# Mutating a minibinder against a DUF1934 protein

The target was a DUF1934 domain-containing protein from Bacillota.

Target sequence: MPAKLAKIVTNIFTNFFIISPKVFLTDLCYNMHGDRMKKIIKVNYRSIFKYEEHQETVKYDGSGHLEIGDDKIVVSYQDENKIKIELSENEVKLHNGASVLHLVRDRDILNQYETPYGAIALKTRLISYDNGDNVKIKYELYDGTNLISQVYVMLNYLILEN

Starting binder: MTKERKEKLKELIKEFQKGNAEAAEEAYKILKEEKEENGELSEEDEDLALAFLVAYWDLVEFGEPFSELDKKVFKEFIEFLQ

A model of the two together, with the target as the first chain:
Amino acid sequence: MPAKLAKIVTNIFTNFFIISPKVFLTDLCYNMHGDRMKKIIKVNYRSIFKYEEHQETVKYDGSGHLEIGDDKIVVSYQDENKIKIELSENEVKLHNGASVLHLVRDRDILNQYETPYGAIALKTRLISYDNGDNVKIKYELYDGTNLISQVYVMLNYLILEN
Amino acid sequence: MTKERKEKLKELIKEFQKGNAEAAEEAYKILKEEKEENGELSEEDEDLALAFLVAYWDLVEFGEPFSELDKKVFKEFIEFLQ
């Protein structure tokens, strides 16, 4: 029963938010002739930050790059800042420009996160991480023992060319 | 969105807040029909779908039906659907 219910969440995201890609400008987004380095992808990204009294969404739909290594996958794209999402079996790194949040299964990580007002110490707690048909992540952000935000991330990508 | 769909979505929000996970699933069917008929969802309808998704995720995976924030968010959506 629990595994079936978790699959329902993934299916809803896939069927509702990540529609099969229509024709896009694939001819304009080649990443050199060598296909060993990076692949060009279509990216659909959604995250929801729940704070104490409000929530915010972050959305990206567009082109990006995929690097597939032995132990990890790296999805990257240019939004306001360069975004890089590193996906390993037990770890996730979320890059936003120079700032990085490190998420690790079964332990909290203290991160030095860059803001316009200087670096701040943020603790991350990975709650759920599934790298299957879609990438599905839930994590918490803390300032010391104070919960700042519960964050939900859903990511899909489709390779446009080999 | 038709008035009929708006009224149904408001009813489903109220049922979902009582802990009925099937109400969120039915809300997705309605919003999927809306998207298929119009080719895309409005920003507000997509935000409603995301609110359902994350609250549904918490309910079915962790047994956590609603935070105080969730109640506030869905109250705002009920007002939007008037």

All structures and binding effects here were computed, not measured, and may be mistaken.

## 1. E46R, L50E and V54I

Predicted binding was much weaker than for the starting binder, the initial baseline, and the candidate could not be placed reliably. Binder E46 had formed salt bridges with target R46 and K59, so an arginine there probably met repulsion. Binder L50 had rested against target F17 and R46, and V54 against target I48, K50 and Y152; the effects of replacing them could not be separated.

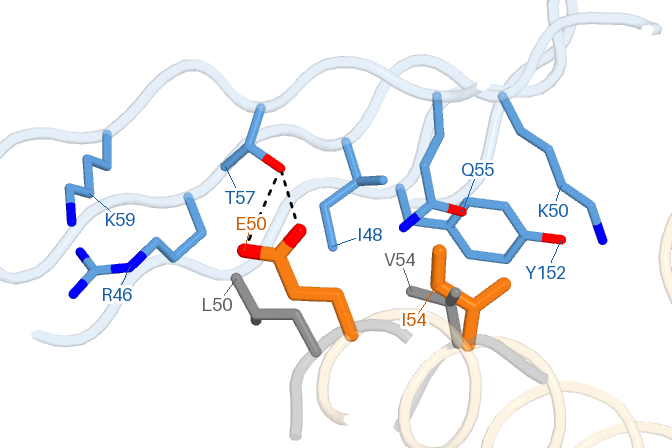
L50E and V54I near target R46, I48, K50 and Y152, with old side chains in gray, new ones in orange and target residues in blue. In every panel, a dashed line is a polar contact in that particular model; a bond that most other predictions lack is treated as absent in the text.

## 2. V54Y and V73T

The calculation strongly disfavored this pair. In helix 3, Y54 hydrogen-bonded to the backbone of target R46 and reached M154, but lost valine's contact with K50. In helix 4, T73 only grazed target Q55, which valine had leaned against. The aromatic ring may have been too bulky, though either mutation could have contributed.

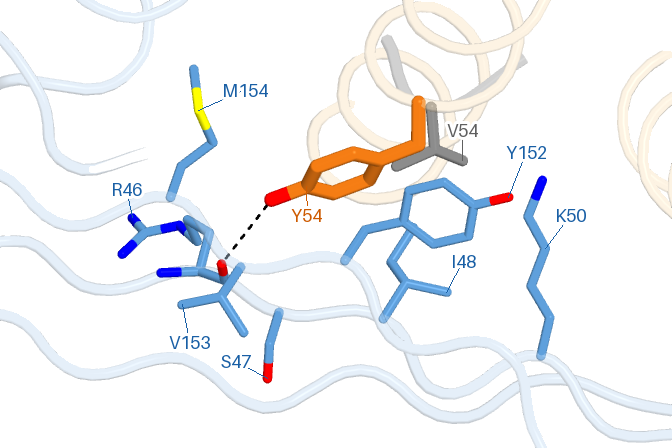
V54Y with target R46, I48, K50, Y152 and M154.

## 3. L50A and L53A

Predicted affinity decreased. L53 had nestled among target I12, F13, F17 and M154, whereas alanine reached only F13. A50 exchanged target F17 and R46 for I48, and binder D47 lost its salt bridge to target K59. Shortening both helix 3 leucines probably left a greasy surface poorly covered.

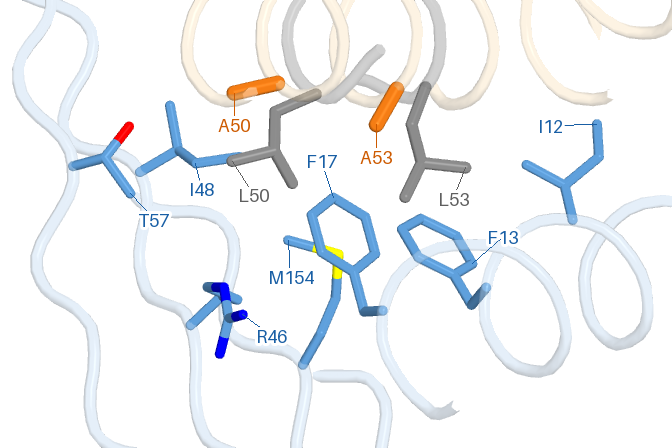
L50A and L53A among target I12, F13, F17, I48 and M154.

## 4. Y28K and Y56F

These mutations were predicted to be very damaging. Y28, in helix 2, had covered target I12 and F16, while Y56, in helix 3, had covered target I8, V9 and I12. Neither replacement held a lasting contact. The binder shifted, and its L31, K35 and L41 all let go of target F16. Lysine seemed a poor partner for this nonpolar helix, but the missing tyrosine hydroxyl at 56 may also have mattered.

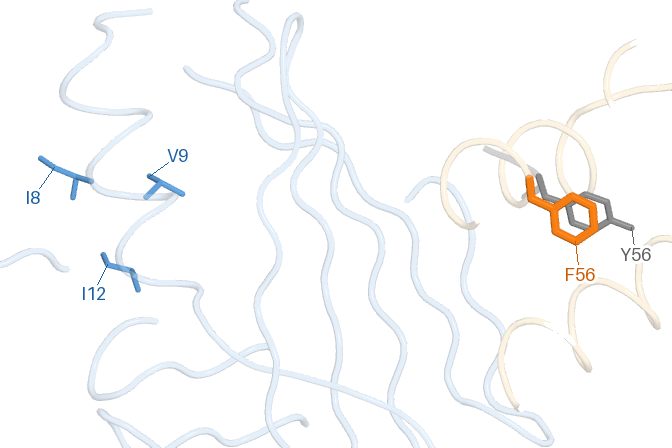
Y56F beside target I8, V9 and I12.

## 5. L31Y and E46R

Predicted binding was again far weaker, with no dependable model of the complex. Binder L31 had touched target F16, where a tyrosine might have been crowded. The charge reversal at binder position 46 once more removed the acid that paired with target R46 and K59.

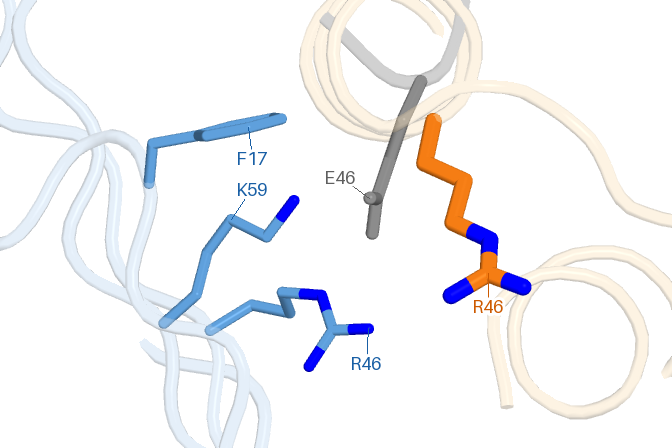
E46R with target F17, R46 and K59.

## 6. E46R and L69V

Predicted affinity fell sharply, and the binder's placement was uncertain. L69, in helix 4, had lain against target K50, E53 and H54, which a shorter valine might struggle to span. Every candidate carrying E46R had now lacked a credible pose, implicating the positive charge, although it was never tested alone.

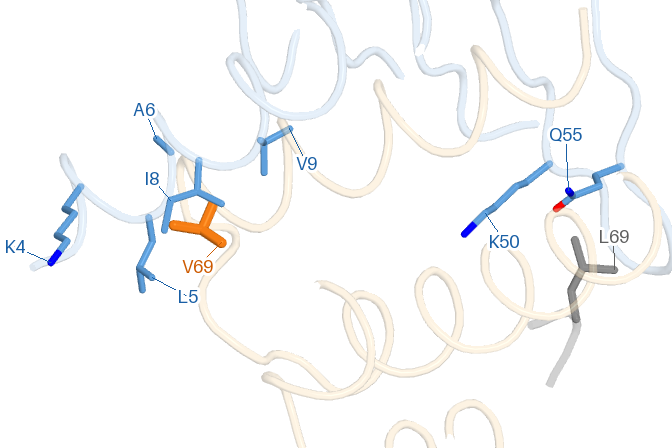
L69V, with the variant laid onto the earlier design's pose, shown with target L5, I8, V9, K50 and Q55.

## 7. F16S and L50A

This combination was heavily disfavored by the calculation. The binder's own F16, in helix 1, had no stable target contact, and neither did serine. A50 again traded target F17 and R46 for I48, and the bridge from binder D47 to target K59 disappeared. Removing the phenylalanine may also have loosened the binder's fold, which the contacts could not establish.

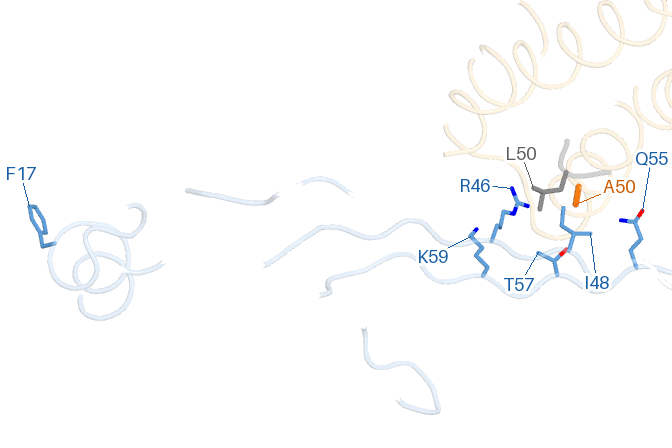
L50A with target F17, R46, I48 and K59.

## 8. A51I and L69F

Predicted binding became much weaker. Both larger side chains settled against target Q55, and F69 kept leucine's partners. However, binder V73 lost Q55, and the hydrogen bonds from binder K72 to the target E53 backbone and from binder E61 to target S128 vanished. The extra bulk apparently displaced existing interactions.

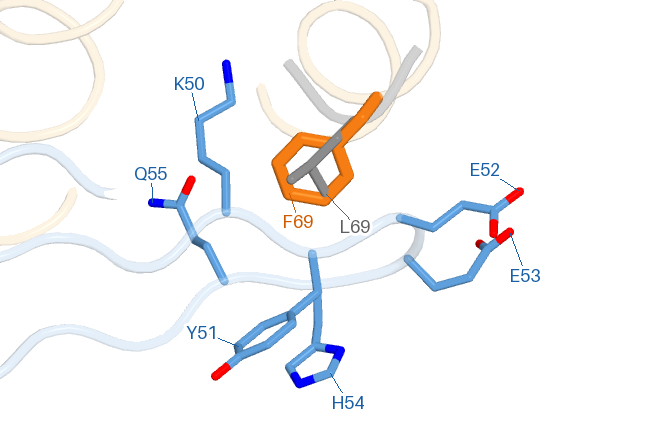
L69F beside target K50, E53, H54 and Q55.

## 9. K32R and L50D

Predicted affinity increased, and this candidate became the baseline. D50 gave up target F17 but formed a salt bridge with R46, hydrogen-bonded to T57 and touched I48. A carboxylate plausibly suited this basic, polar stretch of strand in a way alanine could not.

The binder also shifted. Its W57 gained target K138 and V153, while helix 2, including the new R32, released target F16. Neither mutation could be credited alone.

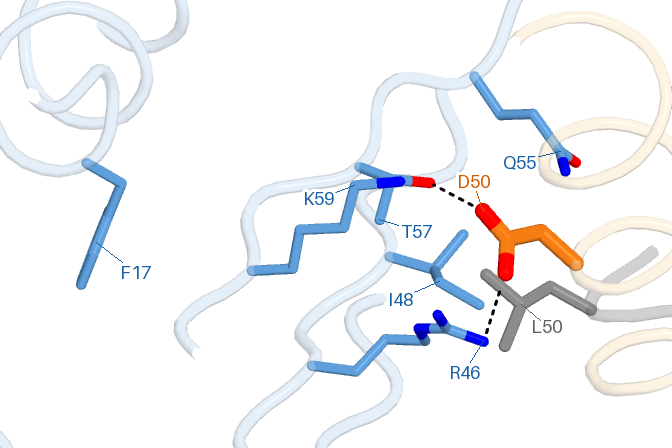
L50D with target F17, R46, I48 and T57.

## 10. L53M and V54T

Against the new baseline, predicted binding was weaker. M53 added target F13 to I48 and M154, and T54 added target K50 to I48 and Y152. Meanwhile, binder D50 stopped leaning on target T57, W57 lost target V153, and S67 lost a hydrogen bond to target K50. With gains and losses mixed, the contacts gave no clear explanation.

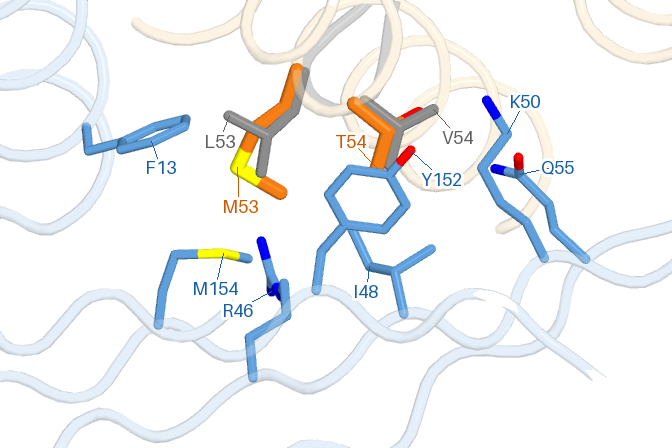
L53M and V54T near target F13, I48, K50 and M154, with the old binder laid onto the new pose.

## 11. E61I, L69A and K72R

The trio was predicted to be highly damaging. I61, in helix 3, touched target V9 but sacrificed glutamate's salt bridge to K136. A69 left target K50, E53 and H54 and merely brushed Y51 and E52. R72 found a hydrogen bond to the target E52 backbone, which apparently did not offset the lost charge pair and leucine packing.

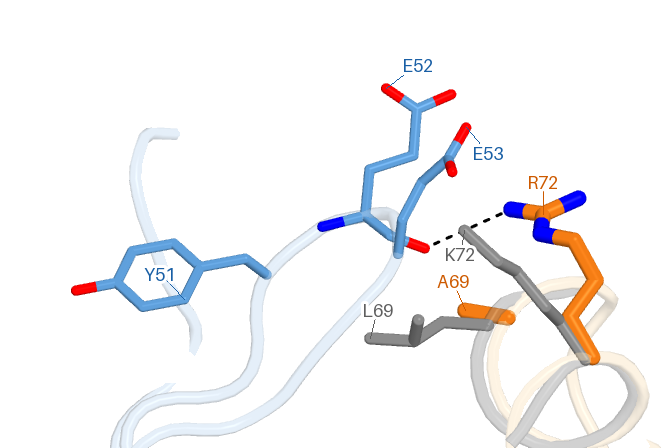
L69A and K72R by target Y51, E52 and E53, with the old binder laid onto the new pose.

## 12. Y28L, D50L and V54T

The calculation favored this candidate, making it the baseline. Y28 had been only skimming target R46, whereas L28 sat against target I12. The restored L50 gave up aspartate's polar bonds and covered target F17, R46 and I48. T54 kept valine's contacts and added a hydrogen bond to target K50. Binder D47 and E64 also gained salt bridges to target K59 and K138, respectively.

V54T had appeared in the weaker candidate 10 without that hydrogen bond, so its value probably depended on its neighbors. Position 50 likewise seemed to accept either an acid or a leucine, depending on context.

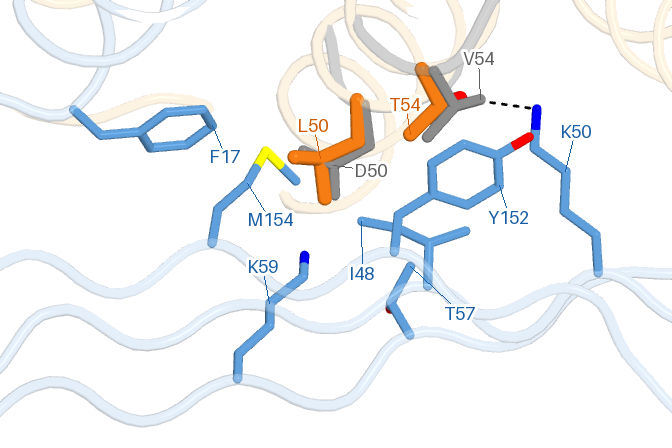
D50L and V54T near target F17, I48, K50 and Y152, with the old binder laid onto the new pose.

## 13. E46D and F66L

Predicted binding was stronger, and both mutations were carried into the baseline. The shorter D46 preserved the salt bridges to target R46 and K59, while loop position 66 made no persistent target contact before or after. Binder E43 gained a bridge to target K59, and binder E25 and L53 picked up target I12 and F16, respectively. A subtle reseating may explain the gain, but neither mutation was isolated.

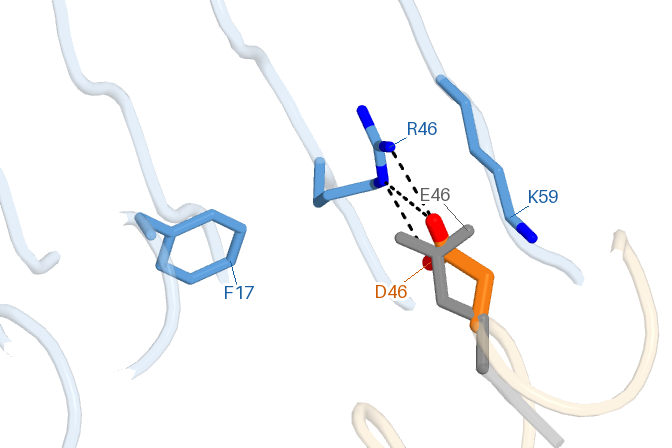
E46D with target F17, R46 and K59.

## 14. D58W and L69Q

A large decrease in predicted affinity followed, and no trustworthy pose emerged. D58, in helix 3, had paired with target K138 and hydrogen-bonded to Y152; tryptophan lacked its charge and needed far more room. Glutamine, meanwhile, made the side chain facing target K50, E53 and H54 polar. Either could have disrupted the fit.

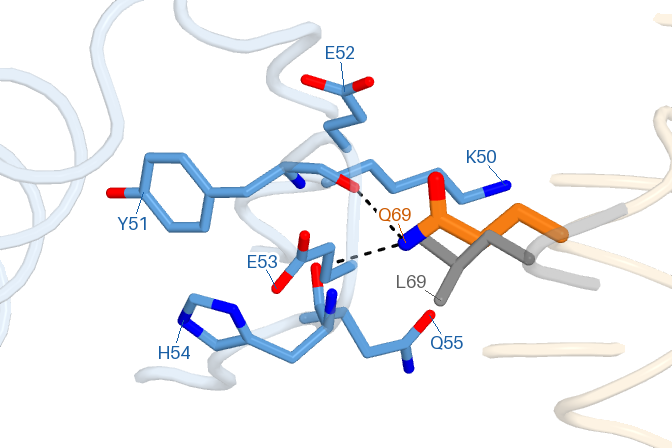
L69Q beside target K50, E53, H54 and Q55.

## 15. T54W, Y56A and L69G

The calculation disfavored these mutations by a wide margin. W54 reached target R46 but lost threonine's hydrogen bond to K50, much as tyrosine there had lost touch with K50. A56 abandoned target V9 and scarcely met I12. G69 made no consistent contact, and binder K72 lost its bond to the target E53 backbone. Several parts of the interface suffered together.

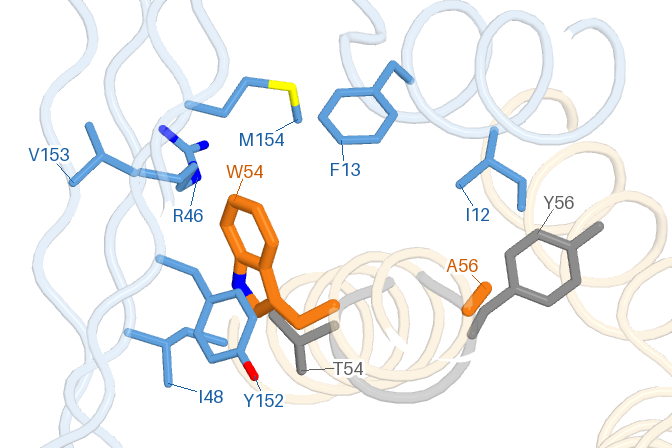
T54W and Y56A among target I12, R46, I48 and Y152.

## 16. R32Y and E43D

The pair was predicted to be tolerated, with essentially no change, so the baseline stayed. Y32 still touched target N15 but lacked arginine's hydrogen bond to its backbone. D43, early in helix 3, kept the salt bridge to target K59 and added a backbone hydrogen bond to it. These small exchanges may have cancelled out.

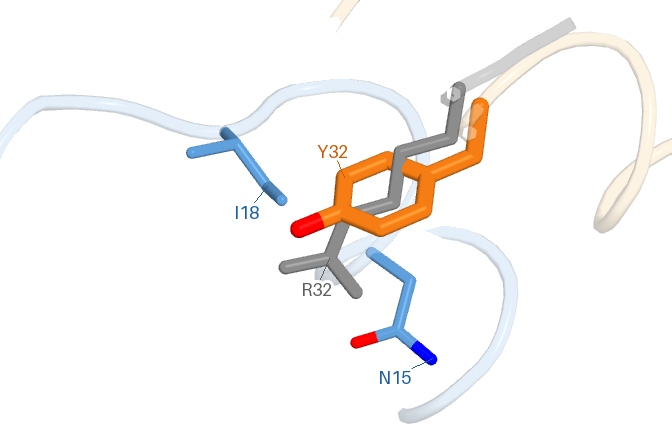
R32Y next to target N15 and I18.

## 17. A55N and L69V

Predicted affinity decreased steeply. N55, in helix 3, hydrogen-bonded to target K50, which alanine had only grazed, and binder D58 gained a bridge to that lysine, but T54 lost its own bond to it. V69 retained only target E53, while binder K72 and V73 lost target E53 and Q55, respectively. The new polar contacts apparently could not compensate for a loosened helix 4.

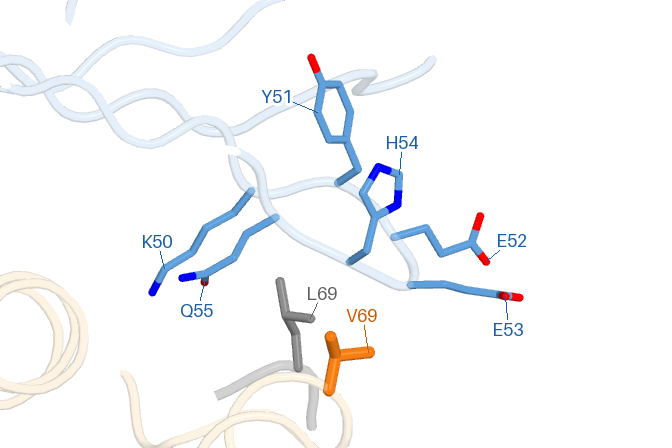
L69V with target K50, E53, H54 and Q55.

## What the predictions favored

Candidate 13 was the best overall, with a confidently modelled interface and much stronger predicted binding than the start. It carried Y28L, K32R, E46D, V54T and F66L, with leucine restored at 50.

Final binder: MTKERKEKLKELIKEFQKGNAEAAEEALKILREEKEENGELSEEDDDLALAFLTAYWDLVEFGEPLSELDKKVFKEFIEFLQ

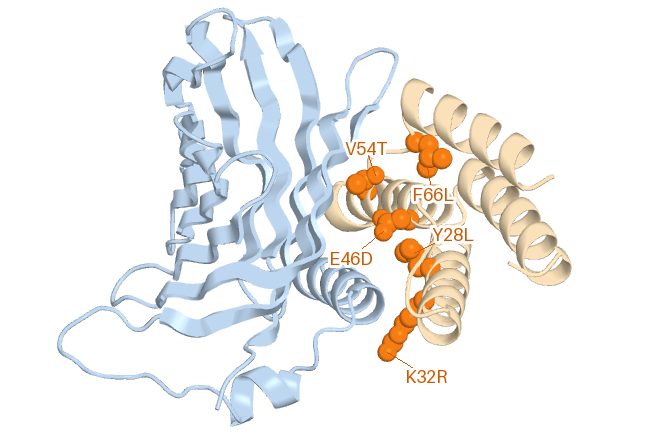
The whole final complex, with the target in pale blue, the binder in pale orange and side chains differing from the start as orange spheres.

Because mutations always came in groups, preferences at single positions remained inferences. The predictions favored nonpolar cover for the target's V9, I12, F13, F16 and F17, supplied mainly by binder L28, L53, Y56 and W57. W57 also reached target K136 to K138 and Y152, though it was never varied.

Acids suited the target's basic residues: binder positions 43, 46 and 47 at K59, with 46 also meeting R46; 58 and 64 at K138; and 70 at K50. Position 50 did well as leucine or aspartate, and 54 as a small branched residue, with threonine able to bond to target K50. Leucine was preferred at 69, against target K50, E53 and H54, since every candidate replacing it had far weaker predicted binding.

The calculations argued against arginine at binder position 46, alanine at 50 or 53, aromatic bulk at 54 or 58, and replacing Y56. New contacts often failed to help when established ones were lost in exchange.